Designing a nanobody against an acyl carrier protein

The target is an acyl carrier protein from Micromonosporaceae: MNRPDVTAYLQRVITERLGRPVGMGDTLLDQTGFDSLAIVAVIDRVETDLGLEMDPDLLVPETFTDLGTLTEAVCRSDSRGTT

The starting nanobody, numbered sequentially along its chain: QVQLVETGGGLVQAGGSLRLSCATSGFSIFLYEPGWYRQAPGKERELVASILPGRPGDYADSVKGRFTISRDNAKNTISLEMNSLKPDDTAVYYCNIRSLRRPSETNWGQGTQVTVSS

The predicted pose of the binder on its target:
């Protein structure tokens, strides 16, 4: 998947999880309901849907700053996990 | 590669205080649930305190109000402040982290002895 498709996908997944929309300007860790358990659920969903394994080194708080930083982490992990 | 190192145990008089610390290295504890467990001779290991990121600590009834668990994600450390210690608190205390992503993945420290004399 290219970067815009990943971002749109992540936006849908997080919106579904929170029950309200999130935008590119939102700080994800400030969103009510986006706690560590929600983050684990999102990661599991991403790994299942995209057939990849998130790079453990990227599972740090700054990765979950916004949709952009999360998109970058997914894209980096996708290029490592496609075999 | 996950290594947990406990410090701060020792001998203390009843009514005293100790601070246990657990250092982790080589990874972030961001998506982990840290906890402290203890085991006295002849007893089963019991949960003392645990803490989820962004939430208050959860405590055994026997230590509530006397013990405080904390975590520092930037320093990758987990602490247990123990006040008003009683002889019944005598045990080996173990630091533990449990992966929130893979809950069967748990890591234990070697334990530190806490002895509370009357």
């Amino acid at each position: 998947m290219n970067r815009p498709d990943v971002t749109a996908y992540l936006q849908r997944v997080i919106t579904e999880r929170l029950g309200r929309p999130v935008g590119m300007g939102d700080t994800l860790l400030d969103q009510t309901g986006f706690d560590s358990l929600a983050i684990v659920a999102v990661i599991d969903r991403v790994e299942t849907d995209l057939g990849l394994e998130m790079d453990p080194d990227l599972l740090v708080p700054e990765t979950f700053t916004d949709l952009g930083t999360l998109t970058e982490a997914v894209c980096r992990s996708d290029s490592r996990g496609t075999t | 590669q996950v290594q947990l190192v406990e410090t701060g145990g020792g001998l203390v008089q009843a009514g005293g205080s100790l601070r246990l610390s657990c250092a982790t290295s080589g990874f972030s504890i961001f998506l982990y649930e840290p906890g402290w467990y203890r085991q006295a001779p002849g007893k089963e290991r019991e949960l003392v305190a645990s803490i989820l990121p962004g939430r208050p600590g959860d405590y055994a009834d026997s230590v509530k109000g006397r013990f405080t668990i904390s975590r520092d994600n930037a320093k990758n450390t987990i602490s247990l402040e123990m006040n008003s210690l009683k002889p019944d608190d005598t045990a080996v205390y173990y630091c533990n982290i449990r992966s929130l992503r893979r809950p069967s993945e748990t890591n234990w420290g070697q334990g530190t002895q806490v002895t509370v004399s009357s």

All structures and binding effects here are computed predictions, not laboratory measurements.

Step 1. Would P53H/R55L strengthen the binder's predicted grip?

Result: Yes, and the variant becomes the current lead. In CDR2, P53 only rested against target S36. H53 hydrogen-bonds to S36 and the backbone of target L29, and touches D35. Unlike proline, histidine has a backbone NH to donate, which may help. R55 grazed target L37, whereas L55 lies against D35. Binder R101 also gains a salt bridge to target D44.

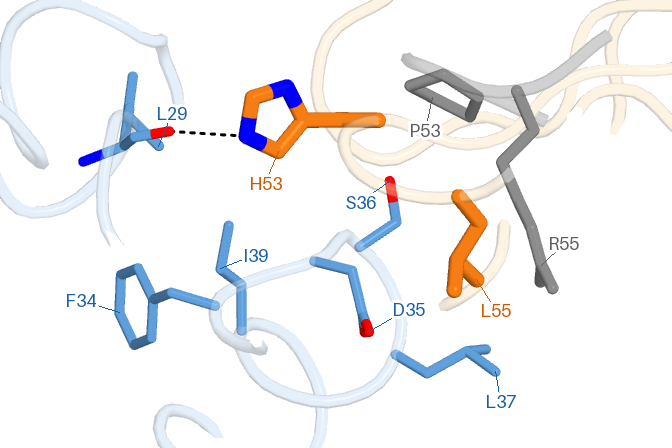
P53H/R55L near target L29, D35, S36 and L37, with old side chains gray, new ones orange and target residues blue. The close-ups each come from a single predicted structure, whose polar contacts are dashed; the description keeps to bonds found in a majority of the models.

Step 2. Which is predicted to bind more tightly, the F30Y/L52V variant or the current lead?

Result: The lead, by far. In CDR1, F30 covered target L29, I39, V60, P61 and F64. Of these, Y30 keeps only L29 and P61, though its backbone bonds to S36. V52 loses leucine's contact with target L37 and scarcely reaches S36. A hydroxyl on a greasy patch and a shortened side chain could both cost packing.

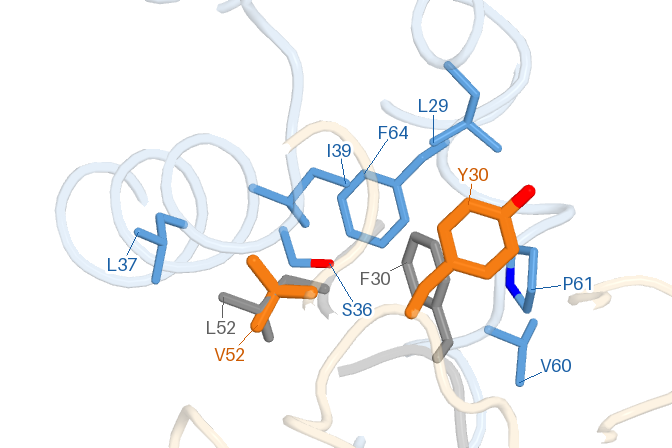
F30Y/L52V beside target S36, L37, I39, P61 and F64.

Step 3. Does predicted binding go down after L52H/L55I/L100D/R101K?

Result: Yes, steeply, and no reliable pose emerges. In the lead, CDR3 residue L100 touches target S36 and V40, while R101 pairs with D44 and E47. Aspartate at 100 would bring negative charge to an already acidic helix, one plausible cause among several.

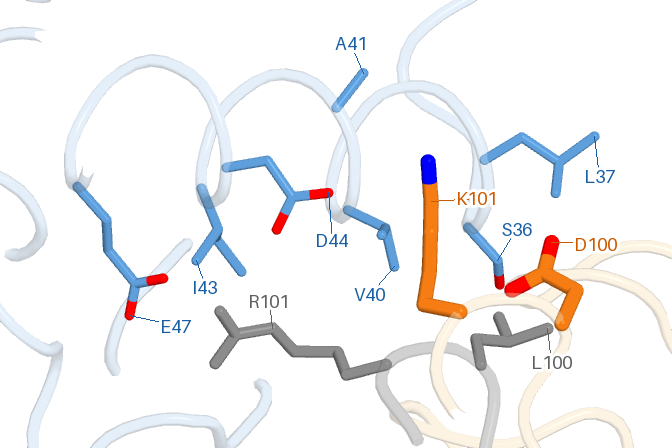
R101K/L100D laid onto the earlier design's pose, near target V40, D44 and E47.

Step 4. How does predicted affinity change with F30H/L55N?

Result: It falls sharply, leaving the binding mode uncertain. Both mutations make a nonpolar side chain polar. Histidine probably suits the hydrophobic patch around target P61 and F64 poorly, though losing L55 against target D35 may also matter.

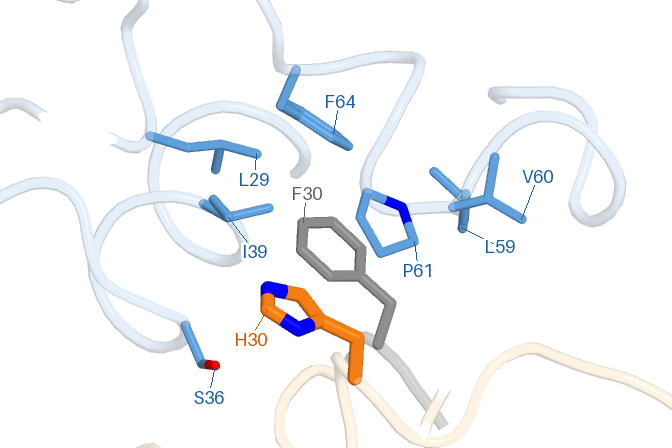
F30H beside target I39, V60, P61 and F64.

Step 5. Is the H53N/R101I variant predicted to bind more strongly?

Result: No, it appears weaker. N53 merely brushes target D35 and S36, without the hydrogen bonds H53 made. I101 touches target V40 and I43 but cannot form arginine's salt bridges to D44 and E47. Binder R102 picks up E47, apparently without making up the difference.

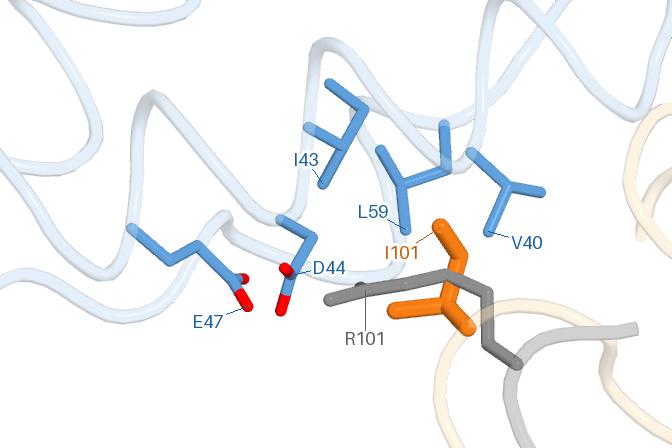
R101I beside target V40, I43, D44 and E47.

Step 6. Does F30L/L31I/L52I/L100V compromise predicted recognition of the target?

Result: Yes, severely, with no dependable pose. All four positions stay hydrophobic, but three now branch close to the backbone. Shape may therefore matter, for instance where L31 met target I39 and L59, or L100 met S36 and V40.

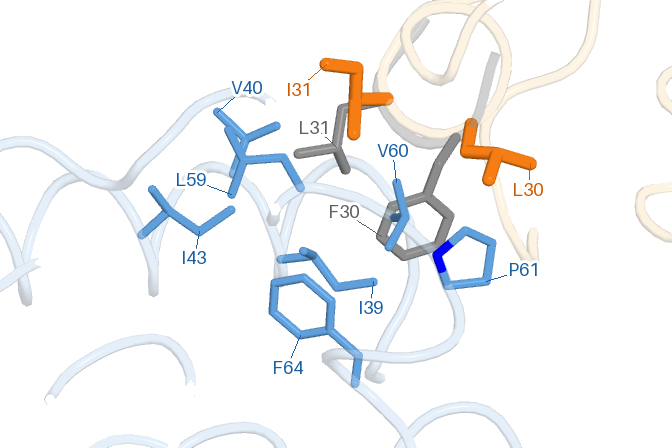
F30L/L31I laid onto the earlier design's pose, near target I39, L59 and F64.

Step 7. Would L55G/L100H tighten the modelled grip?

Result: No, it loosens greatly, and the binder cannot be placed with confidence. Glycine removes the side chain that lay against target D35, and histidine puts a polar ring where leucine met target V40. Either could weaken the fit.

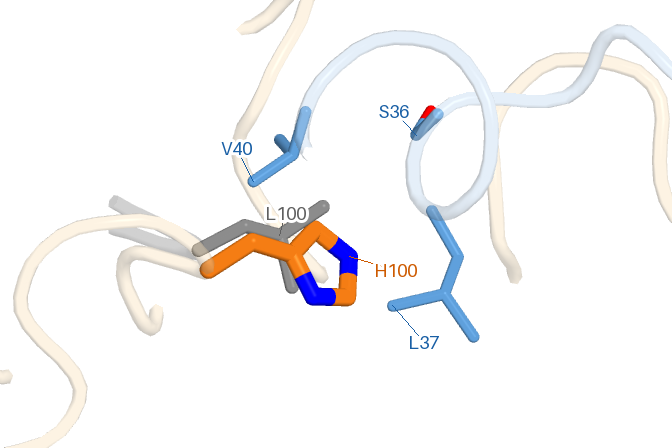
L100H beside target S36, L37 and V40.

Step 8. Which binds more tightly in the prediction, F30R/L31W/L52N/H53I or the current lead?

Result: The lead, by a wide margin; the variant has no trustworthy pose. It brings charge to the hydrophobic patch under F30, bulk to L31's site by target I39, and polarity to L52's site by target L37. It also replaces the hydrogen-bonding H53, so no single cause stands out.

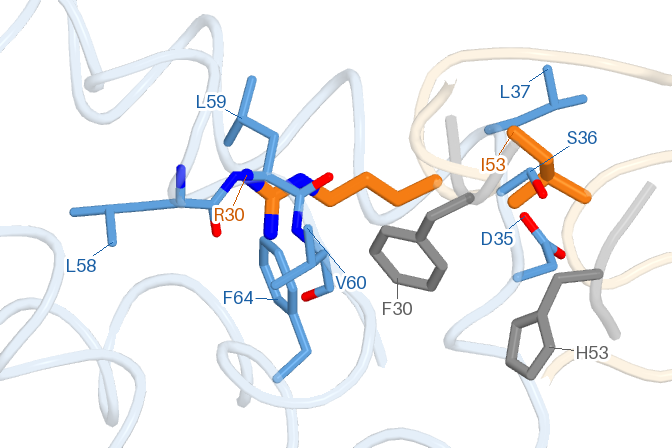
F30R/H53I laid onto the earlier design's pose, near target D35, S36, V60 and F64.

Step 9. After D58E/S104G, is binding expected to drop?

Result: No, it rises, and both mutations join the current lead. Neither position 58 in CDR2 nor 104 in CDR3 touches the target steadily, before or after. The contacts do not explain this gain.

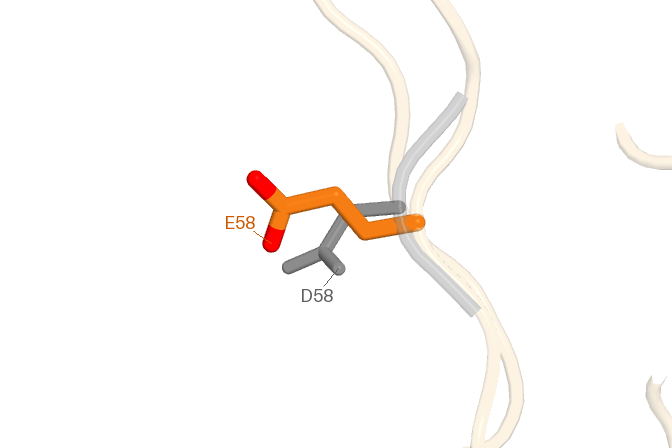
D58E, with no target residue close enough to be drawn.

Step 10. What happens to predicted affinity with F30L/P34L/L52I/G57P?

Result: It rises, and all four are carried forward. L30 covers less than phenylalanine did, but keeps target P61 and F64 and gains a backbone hydrogen bond to S36. I52 keeps target L37 and releases S36. Binder L31 adds target S36 and V40, while H53 loses D35 and one bond to S36. Positions 34 and 57 make no steady contact and may act through loop shape. F30L and L52I also appeared in step 6, which casts suspicion on L31I or L100V there, although the background differs.

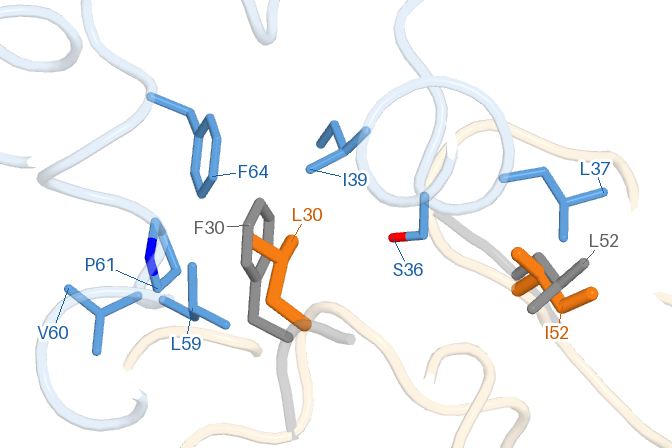
F30L/L52I beside target S36, L37, P61 and F64.

Step 11. Is L30F/H53F predicted to bind more strongly than the current lead?

Result: No, more weakly. F30 regains target I39 and V60, and F53 touches target L29 while keeping the backbone bond to S36. Binder S28 loses target V60, but the contacts do not clearly explain the decline. Touching more residues need not mean a better fit.

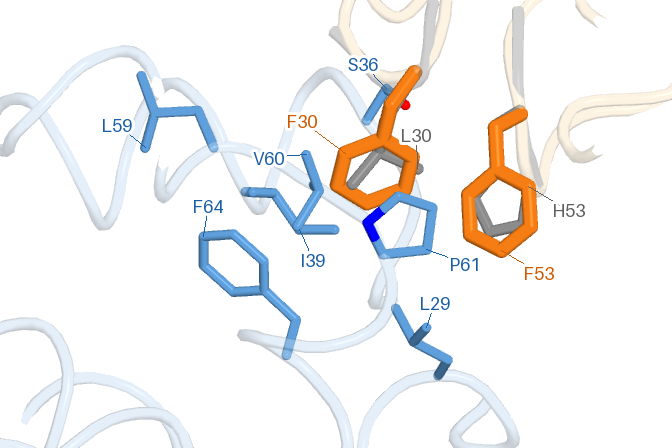
L30F/H53F beside target L29, S36, I39, V60 and F64.

Step 12. Is modelled recognition compromised by L31Y/H53Y/L55Y/R101V?

Result: Yes, heavily, and no convincing pose remains. Three tyrosines may crowd the interface, particularly where L31 fitted among target S36, I39, V40 and L59. Valine also cannot replace R101's salt bridge to target E47.

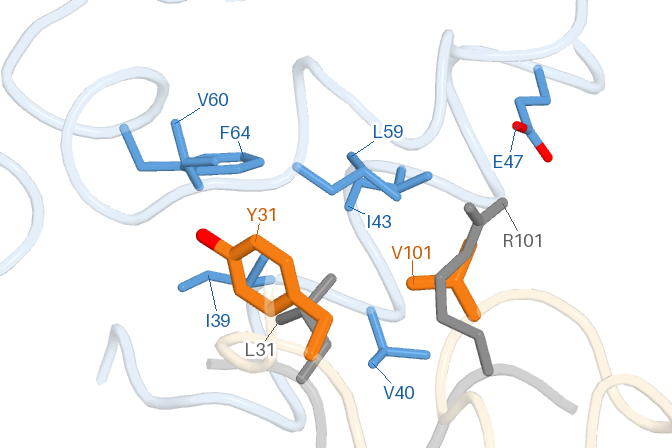
L31Y/R101V beside target I39, V40, E47 and L59.

Step 13. Would L30I/E33A/L34P/L55R strengthen the computed grip?

Result: No, it weakens it greatly. I30 trades target F64 for L29 and I39. R55 keeps leucine's contacts and adds a salt bridge to target D35, while binder L31 loses target S36 and V40. Positions 33 and 34 make no steady contact either way. Altered CDR1 shape may outweigh the added charge pairing.

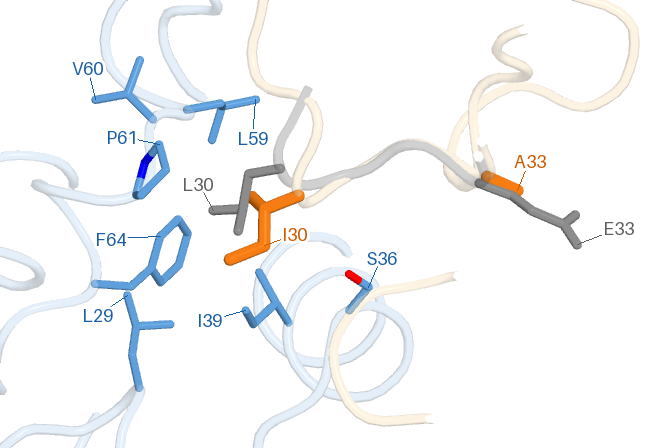
L30I/E33A, shown with target L29, I39, P61 and F64.

Step 14. Between G54S/L100Y and the current lead, which is expected to bind more tightly?

Result: The lead, by far, and the variant's placement is unresolved. G54 just skims target D35 and may allow a turn that serine strains. Tyrosine may also be too large where L100 meets target S36 and L37.

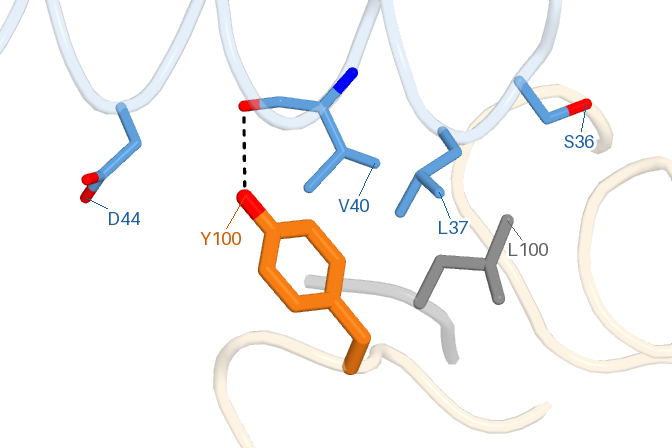
L100Y beside target S36, L37 and V40.

Step 15. Does predicted binding decline with L31E/G54L/L100Y/R101F?

Result: Yes, drastically, with no credible pose. Glutamate puts charge where L31 lay among hydrophobic target residues, and phenylalanine removes R101's pairing with target E47. Positions 54 and 100 also grow, as in step 14.

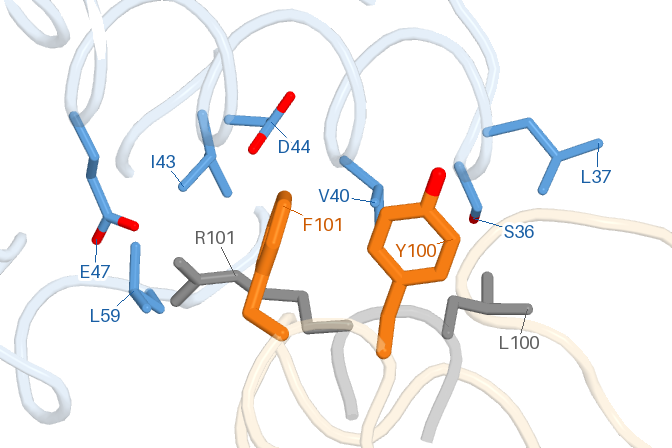
L100Y/R101F beside target L37, V40, D44 and E47.

Step 16. How does computed affinity respond to S28R/L30N/L31A/L55I?

Result: It drops a long way, and the pose is in doubt. S28 touched target V60, where arginine may fit poorly. N30 and A31 would strip much of CDR1's hydrophobic cover from target I39, L59, P61 and F64, and I55 reshapes the side chain facing target D35 and L37.

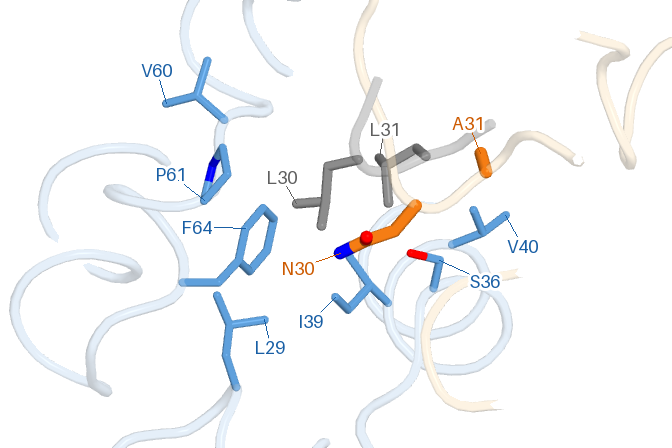
L30N/L31A laid onto the earlier design's pose, near target I39, V40, P61 and F64.

Step 17. Is the G54I/L55Y/L100I/R101K variant predicted to bind more strongly?

Result: No, far more weakly, without a settled pose. I54 and Y55 add bulk near target D35, and I100 branches differently beside L37. K101 keeps the charge but may not match arginine's reach to target E47. These effects cannot be separated.

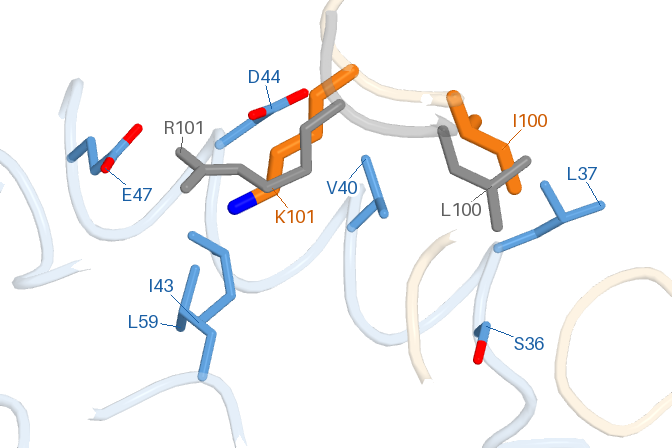
R101K/L100I laid onto the earlier design's pose, near target L37, V40 and E47.

The best design is the lead from step 10, carrying F30L/P34L/L52I/P53H/R55L/G57P/D58E/S104G. It is predicted to bind far better than the start, with a confidently modelled interface: QVQLVETGGGLVQAGGSLRLSCATSGFSILLYELGWYRQAPGKERELVASIIHGLPPEYADSVKGRFTISRDNAKNTISLEMNSLKPDDTAVYYCNIRSLRRPGETNWGQGTQVTVSS

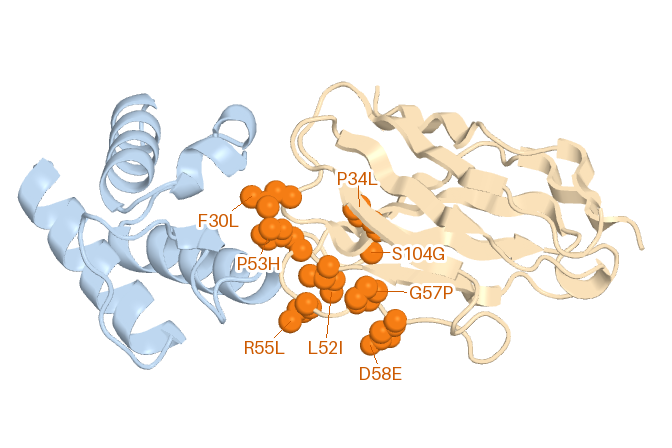
The final complex, with the target pale blue, the binder pale orange and side chains that differ from the start as orange spheres.

The predictions favor moderately sized hydrophobic side chains against this target: binder L30 on target P61 and F64, L31 among I39, V40 and L59, and I52, L55 and L100 around L37. Target S36 offers hydrogen bonds to the binder's backbone at 30 and 53, with histidine the favored residue at 53. Arginine at 101 suits its mixed surroundings, lying along target V40 and L59 and pairing with E47.

The predictions disfavor variants with polar, charged or bulky replacements at those hydrophobic positions, a side chain at G54, or anything tried in place of L31, L100 or R101. Even similar residues need testing, as do positions without target contacts. Every step changed several residues together, so these preferences are inferences from combinations.